A phenylalanine sits beside a cysteine in a loop of the hemocin immunity protein from Pasteurellaceae. That protein is the target here, and the binder is a nanobody.

Target sequence: MGVIGPHEGKELDLMLRGLKNLALFYTDYNIPDGFIPYLESGFFKVKKIRINISNKNFFYYYIIYKQKHKRKAKKLSLLLEKSKNCFNSNYERKIGKLLGYSKDDIEFYIETCIYNTINLIP

Starting nanobody: QVQLVESGGGMVQPGGSLRLSCAASGFLFVISVMSWVRRAPGKGPEWVSTINFGNGNTNYADSVKGRFTISRDNAKNTLYLQMNSLKPEDTALYYCAALQHGSYPQHWGQGTQVTVSS

Computed backbone of the complex, before any changes:
Amino acid sequence: MGVIGPHEGKELDLMLRGLKNLALFYTDYNIPDGFIPYLESGFFKVKKIRINISNKNFFYYYIIYKQKHKRKAKKLSLLLEKSKNCFNSNYERKIGKLLGYSKDDIEFYIETCIYNTINLIP
Amino acid sequence: QVQLVESGGGMVQPGGSLRLSCAASGFLFVISVMSWVRRAPGKGPEWVSTINFGNGNTNYADSVKGRFTISRDNAKNTLYLQMNSLKPEDTALYYCAALQHGSYPQHWGQGTQVTVSS
């Protein structure tokens, strides 16, 4: 039914085509190089969010957005902060919608987070 | 780059115990939903257990409930599976899987073999 990682490797193309309003990256999975010209020109914006997990552990989220979606980017950042310490399916649905995932992909992701629905194992 | 490396498998008698480990690197383990999945010879993959990030809620397949315990150590980026009261039907290649929050990528390890035989 749904698919895990349906936008992986496609985020830039989907955003340029207007099919995705926000993209999300993180500290160890930095913004793909293809975004650089669009960030330098100001066509895309980046919101960097520090998430503190403990005294010794933190990471950054990077939200990429067009200026017209600034309010959606702010809403996503608040949801990410709220969800950092506790899995909540309602927050995950809102996050998934903001990132442009389909309802089927969102529900499959949530179902996989509760109990795994097996995709191909190499 | 993402790595998930399983270890702790081996041969054990029925009724025995094993503890599997999965060492993670190259992604944000602390916000990942972690799972164990197994593949027995000649069969498709079977979900075993999942542990969520944050509060650490766990779920188990009925076939292992009460015998297996999933846990995680976020400080060590390590996932564990304590397997007790092992049965021949638990014989399988056990994989560690990670589902990262917010972007939905899935990562898999190479697996560690568990063999339960008399």
């Amino acid at each position: 039914m749904g698919v895990i990682g349906p936008h992986e490797g496609k985020e830039l193309d989907l955003m340029l085509r207007g099919l995705k309003n926000l993209a999300l990256f993180y500290t160890d999975y930095n913004i793909p190089d293809g975004f650089i010209p669009y960030l330098e020109s100001g066509f895309f914006k980046v919101k960097k969010i520090r998430i503190n997990i403990s005294n010794k552990n933190f990471f950054y989220y990077y939200i990429i957005y067009k200026q017209k979606h600034k309010r959606k980017a702010k809403k996503l950042s608040l949801l990410l902060e709220k969800s950092k310490n506790c899995f909540n399916s309602n927050y995950e649905r809102k996050i998934g919608k903001l990132l442009g995932y389909s309802k089927d992909d969102i529900e499959f992701y949530i179902e996989t987070c509760i109990y795994n629905t097996i995709n191909l194992i190499p | 780059q993402v790595q998930l490396v399983e270890s702790g498998g081996g041969m054990v008698q029925p009724g025995g115990s094993l503890r599997l480990s999965c060492a993670a690197s190259g992604f944000l383990f602390v916000i990942s939903v972690m799972s164990w999945v197994r593949r027995a010879p000649g069969k498709g993959p079977e979900w075993v257990s999942t542990i969520n990030f944050g509060n650490g809620n766990t779920n188990y397949a009925d076939s292992v409930k009460g015998r297996f315990t999933i846990s995680r150590d976020n400080a060590k980026n390590t996932l564990y599976l304590q397997m007790n009261s092992l049965k021949p039907e638990d014989t399988a290649l056990y994989y560690c899987a990670a589902l990262q929050h917010g972007s939905y990528p899935q990562h898999w390890g190479q697996g560690t073999q568990v063999t339960v035989s008399s």

All structures and outcomes below are computed, and none is measured. Residues are numbered sequentially along each chain, not by an antibody scheme. Each round mutates the baseline, meaning the best design so far, and is judged against it.

What happens when binder Ile31 goes to Arg in CDR1 and Asn52 to Tyr in CDR2?

Prediction: Binding is expected to be stronger, and both mutations enter the baseline. The starting nanobody cannot be placed reliably on the target, so there are no earlier contacts to compare. Arg31 now lies against target Phe59 and Lys84 and hydrogen-bonds to target Tyr61 and Ser83. Tyr52 rests on target Phe87 and Cys113 and hydrogen-bonds to the latter's backbone. Both side chains combine packing surface with a polar tip, but they arrive together, so neither takes sole credit.

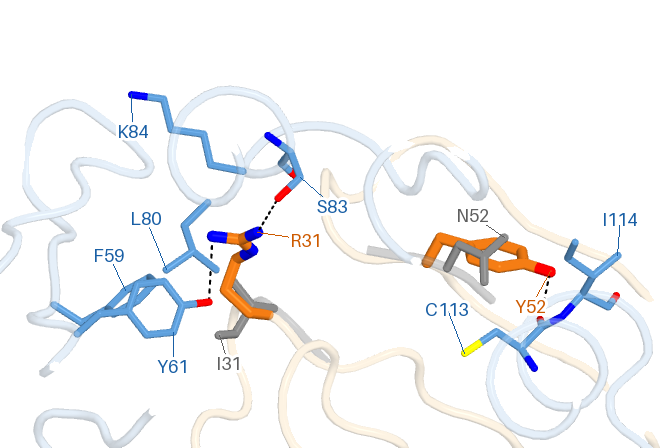
Ile31 to Arg and Asn52 to Tyr, with old side chains gray, new ones orange, and target residues including Phe59, Tyr61, Ser83 and Cys113 blue. In every panel, a dashed line is a polar contact in that particular model; the text goes by what most predictions agree on, which may be fewer bonds.

How does the binder fare with Arg31 to Leu in CDR1?

Prediction: Modelled affinity falls, and Arg31 stays. Leucine touches target Tyr61 but gives up arginine's hydrogen bonds and its packing against target Phe59 and Lys84. A new contact between binder Tyr95 and target Pro122 does not compensate. The position appears to need reach and hydrogen-bond donors.

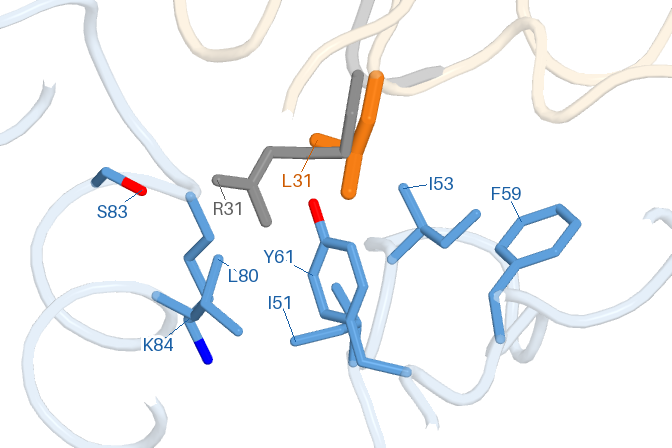
Arg31 to Leu, with target Phe59, Tyr61, Ser83 and Lys84.

What follows from Gly102 to Lys in the binder's CDR3?

Prediction: Computed binding is weaker, so glycine remains. Glycine only grazes target Leu24, Leu99 and Tyr101. Lysine forms a salt bridge with target Glu92, a backbone hydrogen bond with target Gly5, and packing with target Tyr101 and Tyr109. These gains do not explain the loss, though the loop may depend on glycine's small size or flexibility.

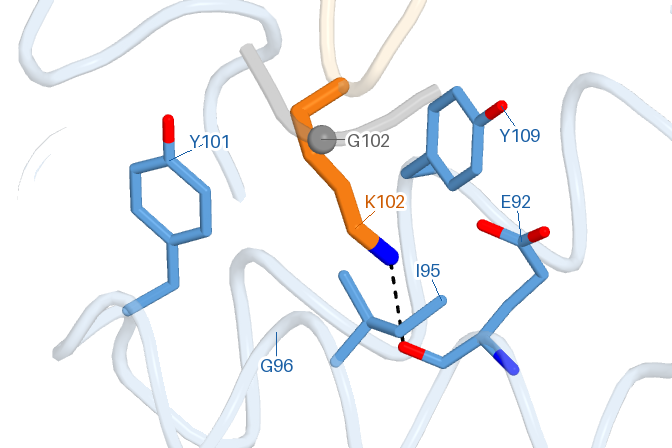
Gly102 to Lys, with the old binder overlaid on the new pose near target Glu92, Tyr101 and Tyr109.

Does Val30 to Ile in CDR1 change the binder's standing?

Prediction: The mutation is predicted to be tolerated, with no real gain, and is not kept. Either side chain nestles against target Ile53 and Phe59, which suggests that valine already satisfies this hydrophobic patch.

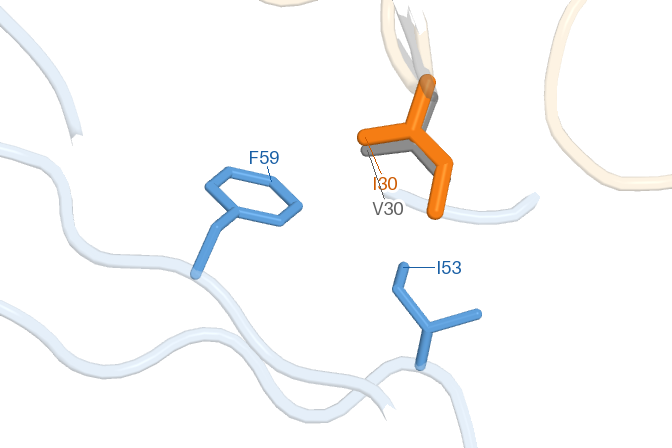
Val30 to Ile beside target Ile53 and Phe59.

What does Pro105 to Arg do in the binder's CDR3?

Prediction: Predicted affinity rises sharply, and Arg105 joins the baseline. Proline makes only glancing contact with target Gly5 and Glu8, whereas arginine lies along Glu8 and forms a salt bridge with it. Binder Trp47 also gains contact with target Ile118. Charge pairing is a likely source of the gain, although freeing the backbone from proline may contribute.

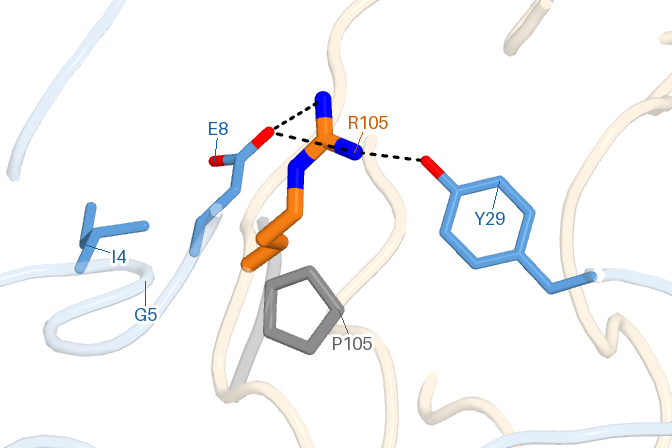
Pro105 to Arg, with target Ile4, Gly5, Glu8 and Tyr29.

How does Val33 to Thr in the binder's CDR1 compare?

Prediction: It is inferior by the score, and valine stays. Both residues touch target Cys113. Elsewhere, binder Tyr52 gains target Ile114, but binder Arg31 loses a salt bridge to target Glu92, and binder Val37 and Pro45 lose target Ile121. A hydroxyl may suit this spot less than a methyl, though the unchanged local contact leaves the cause uncertain.

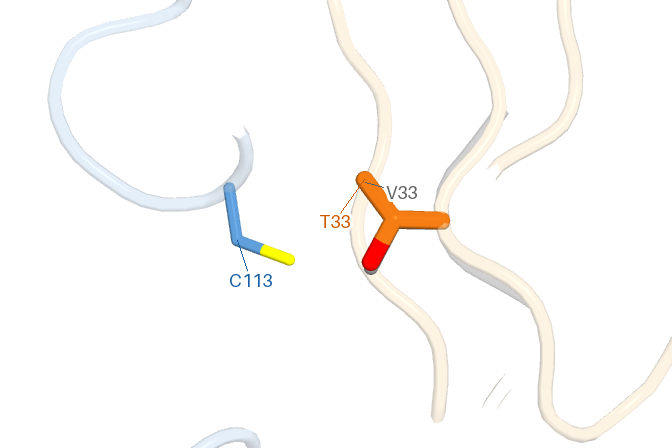
Val33 to Thr next to target Cys113.

What comes of Gln100 to Glu in the binder's CDR3?

Prediction: The mutation is predicted to be advantageous and is carried forward. Glutamine merely brushes target Tyr26, Tyr29 and Tyr109, while glutamate hydrogen-bonds to Tyr26, plausibly because a carboxylate is a good acceptor for a tyrosine hydroxyl. Binder Ser103 gains a bond to the same tyrosine. Binder Arg31 trades its salt bridge with target Glu92 for contacts with target Lys84 and the Leu80 backbone, and some framework packing is lost, so the effect may extend beyond one bond.

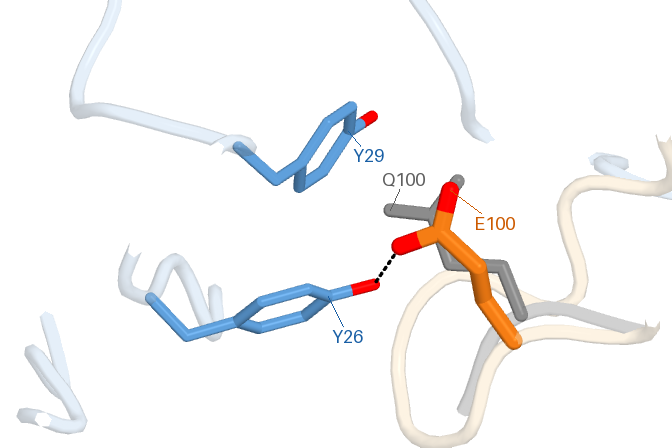
Gln100 to Glu, with target Tyr26 and Tyr29.

What if binder Ser103 goes to Asn in CDR3?

Prediction: Expected binding is about the same, and the baseline keeps serine. Both residues hydrogen-bond to target Tyr26 and sit against it and target Tyr29. The backbone hydrogen bond at this position switches from target Tyr101 to Tyr26, and binder Arg105 loses its bond to the backbone of target Asp28. Another small polar residue seems able to do much the same job.

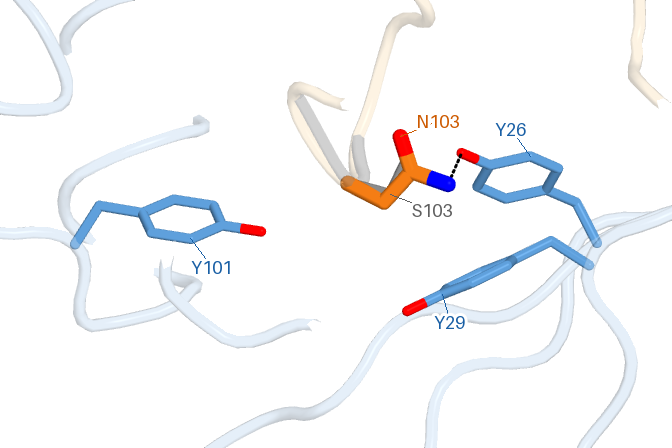
Ser103 to Asn among target Tyr26, Tyr29 and Tyr101.

Where does Gly54 to Arg in CDR2 leave the binder?

Prediction: The mutation is predicted to be harmful and is dropped. Glycine lies at the fringe of target Lys84, Asn85 and Cys86. Arginine hydrogen-bonds to target Asn85 and the backbone of target Ile53, but brings its positive charge close to Lys84. Binder Asn55 also loses its backbone pairing with target Asn85. Repulsion and that lost pairing probably outweigh the new bonds.

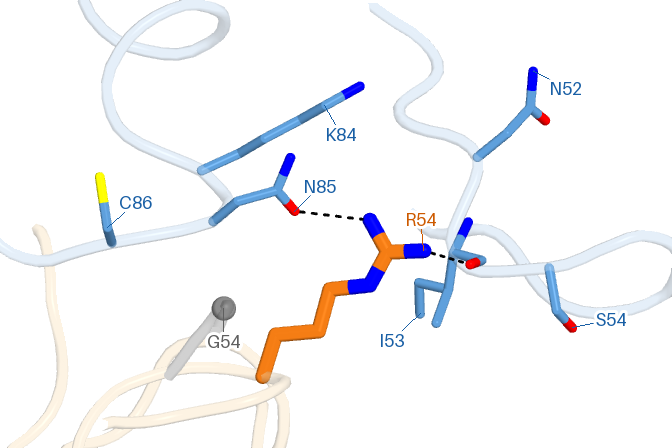
Gly54 to Arg, with target Ile53, Lys84, Asn85 and Cys86.

How do His101 to Lys and Ser103 to Asp work together in the binder's CDR3?

Prediction: Modelled binding is far weaker, and neither is kept. Histidine hydrogen-bonds to target Glu92, leans on target Ile95 and bonds through its backbone to target Tyr26. Lysine instead makes a salt bridge with Glu92 and a hydrogen bond to target Ser83, while binder Arg31 loses its bonds to target Tyr61, Leu80 and Ser83. Aspartate scarcely reaches the target tyrosines, losing serine's hydrogen bonds. A disrupted polar network is the likely cost, but this round cannot divide the blame.

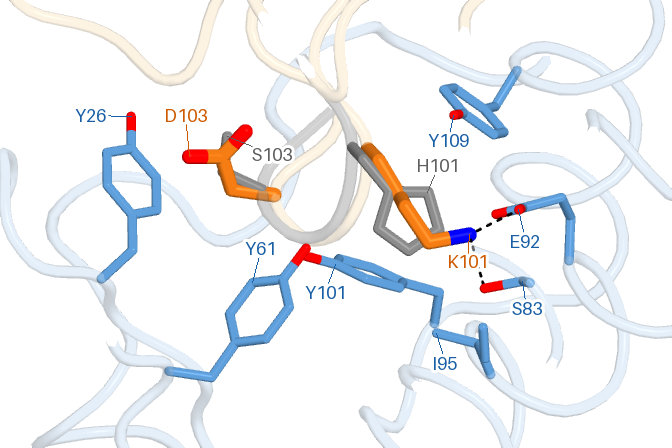
His101 to Lys and Ser103 to Asp, with target Tyr26, Ser83, Glu92, Ile95 and Tyr101.

What is the effect of Gly26 to Arg in the binder's CDR1?

Prediction: Computed affinity is essentially unchanged, so the baseline stands. Both residues only skim target Asp28, and binder Arg105 loses its bond to that residue's backbone. An opposite charge nearby does not guarantee a salt bridge.

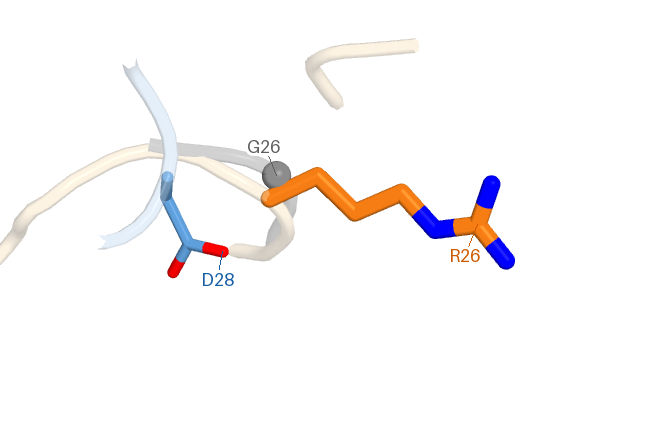
Gly26 to Arg near target Asp28.

How does the binder respond to Ser35 to Tyr in CDR1?

Prediction: The mutation is predicted to be harmless but no improvement, and is left out. Serine has no lasting contact with the target, whereas tyrosine reaches target Ile118 and hydrogen-bonds to the backbone of target Thr112. Meanwhile, binder Val33 and Leu99 both lose their packing against target Cys113. The gains and losses may simply cancel.

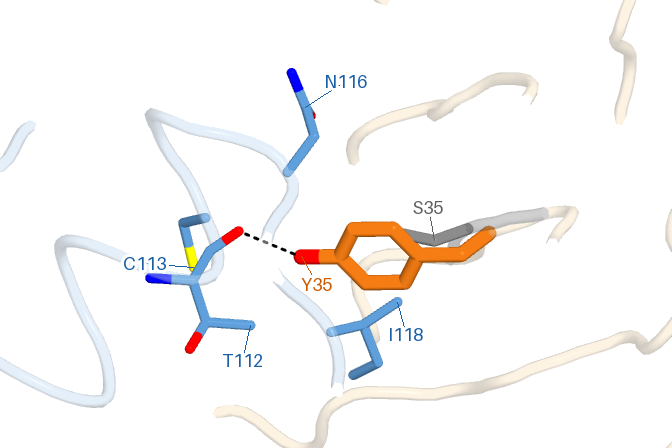
Ser35 to Tyr, with target Thr112, Cys113, Asn116 and Ile118.

What happens with Ser103 to Leu in the binder's CDR3?

Prediction: Predicted affinity falls, and serine stays. Leucine lies against target Phe25, Tyr26 and Tyr29 but makes none of serine's hydrogen bonds. Binder His101 also loses its backbone bond to target Tyr26. Although the surroundings are aromatic, hydrophobic contact seems a poor replacement for hydrogen bonding here.

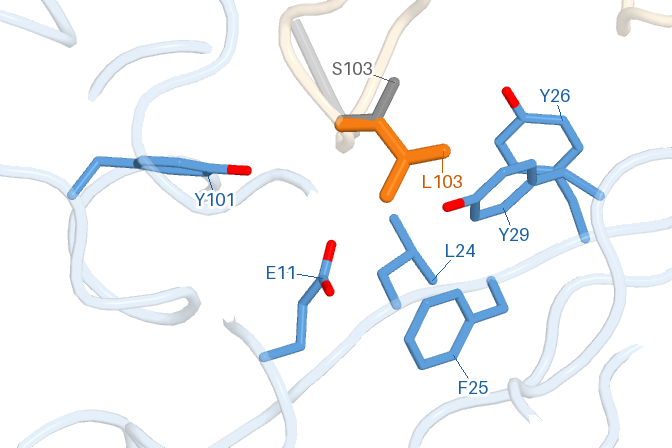
Ser103 to Leu, with target Phe25, Tyr26, Tyr29 and Tyr101.

What results from pairing Leu99 to Tyr with Ser103 to Gly in the binder's CDR3?

Prediction: The pair is about level with the baseline by the score and is not adopted. Tyrosine retains leucine's contacts with target Thr112 and Cys113 but loses target Ile4 and Tyr109. Glycine gives up serine's packing yet hydrogen-bonds to target Tyr26 through its backbone, and binder Glu100 gains packing on that ring. This fits the idea that position 103 needs some bond to Tyr26, although either mutation could be masking the other's effect.

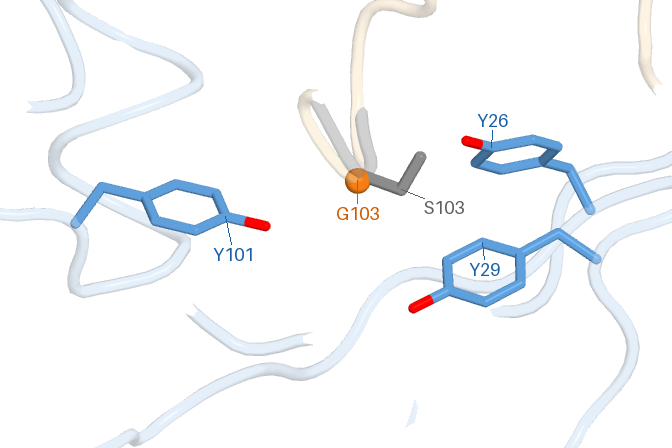
Ser103 to Gly, with target Tyr26, Tyr29 and Tyr101.

How does Tyr104 to Ile in the binder's CDR3 turn out?

Prediction: It is predicted to be severely damaging, and tyrosine is retained. Tyrosine fits against target Pro6, Tyr101, Ile106 and Tyr109 while its backbone pairs with that of target Gly5. Isoleucine abandons all of these for target Leu24, Tyr26 and Tyr29, and binder His101 loses its hold on target Tyr26 and Ile95. The aromatic side chain probably anchors the arrangement of the loop.

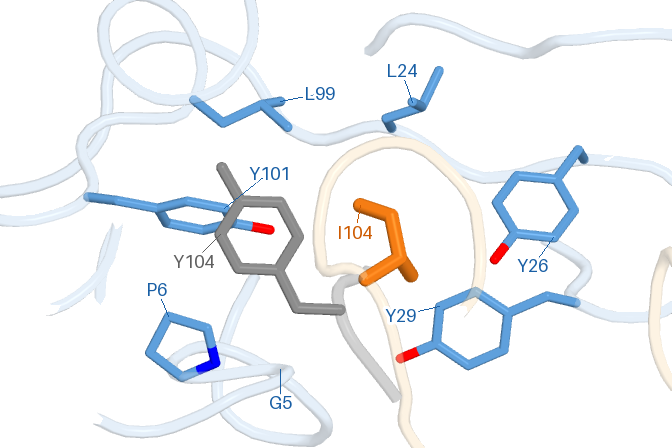
Tyr104 to Ile, with target Gly5, Pro6, Leu24, Tyr26, Tyr29 and Tyr101.

What does Arg105 to Val in CDR3 mean for the binder?

Prediction: Weaker binding is expected, so Arg105 remains. Valine still touches target Glu8 but loses the salt bridge, the contact with target Tyr29 and the bond to the backbone of target Asp28. Binder Ser103 also loses its bond to target Tyr26. Since both valine and proline trail arginine, its long, charged side chain seems to matter beyond the mere removal of proline.

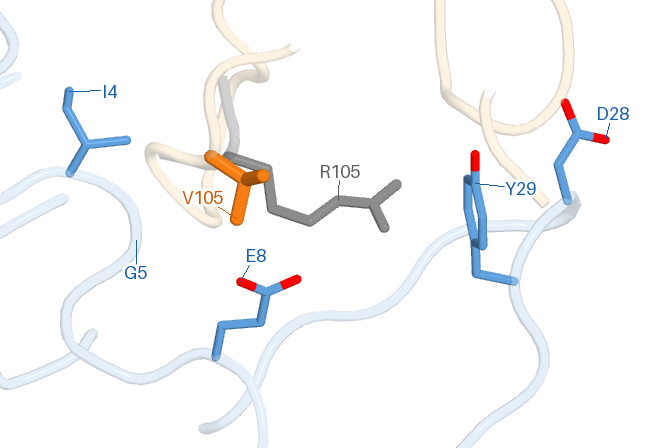
Arg105 to Val, with target Glu8, Asp28 and Tyr29.

What if binder Phe53 goes to Val in CDR2 and His101 to Trp in CDR3?

Prediction: Modelled affinity falls steeply, and both are discarded. Valine touches target Cys86 in place of phenylalanine's contacts with target Lys84 and Phe87. Tryptophan keeps target Glu92 and Ile95 and adds packing with target Leu24, Tyr61 and Leu80, but binder positions 101 and 103 each lose a hydrogen bond to target Tyr26. Lost aromatic packing, crowding by tryptophan or both could be responsible.

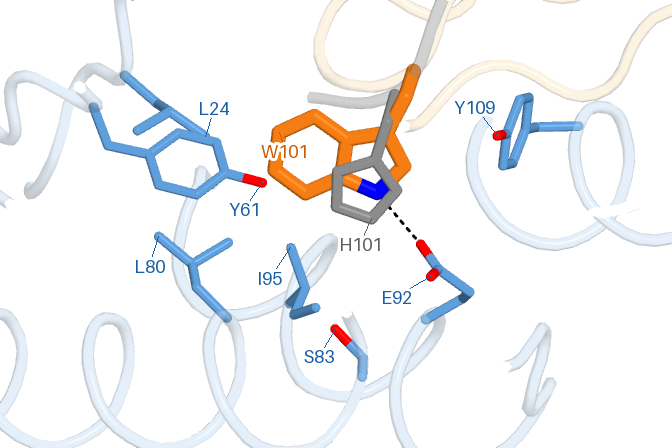
His101 to Trp, with target Leu24, Tyr61, Leu80, Glu92 and Ile95.

The best design overall carries Ile31 to Arg, Asn52 to Tyr, Gln100 to Glu and Pro105 to Arg. It is far superior to the start by the score, and its interface is modelled with confidence.

Final nanobody: QVQLVESGGGMVQPGGSLRLSCAASGFLFVRSVMSWVRRAPGKGPEWVSTIYFGNGNTNYADSVKGRFTISRDNAKNTLYLQMNSLKPEDTALYYCAALEHGSYRQHWGQGTQVTVSS

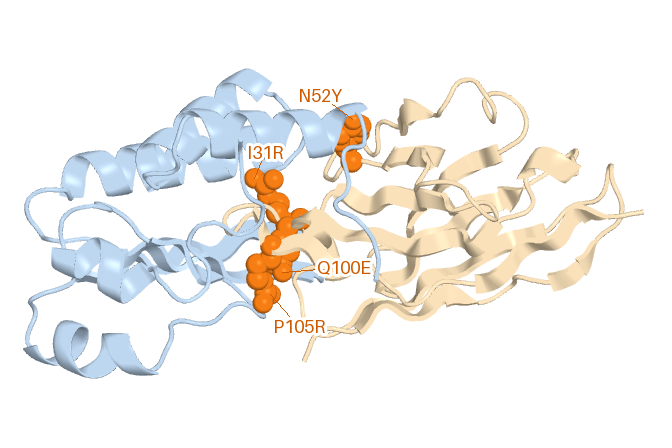
The whole final complex, with the target pale blue, the binder pale orange and side chains that differ from the start as orange spheres.

Against this target, the predictions favor arginine at binder position 105, paired with target Glu8, and at position 31, hydrogen-bonded to target Tyr61 and Ser83. They favor tyrosine at binder position 104, seated among target Pro6, Tyr101, Ile106 and Tyr109. Binder Tyr52 and Phe53 supply aromatic packing around target Phe87, though neither is tested alone. Around target Tyr26, the preferred arrangement is a hydrogen-bond network from binder Glu100, His101 and a small residue such as serine or asparagine at 103. Modest hydrophobic side chains suit binder positions 30 and 33.

The predictions argue against long, positive side chains in place of binder Gly54 or Gly102, and against branched aliphatic residues at 31, 103, 104 or 105. Replacing binder His101 also looks risky, although that evidence comes only from paired mutations. A new salt bridge or extra packing should always be weighed against the hydrogen bonds it displaces.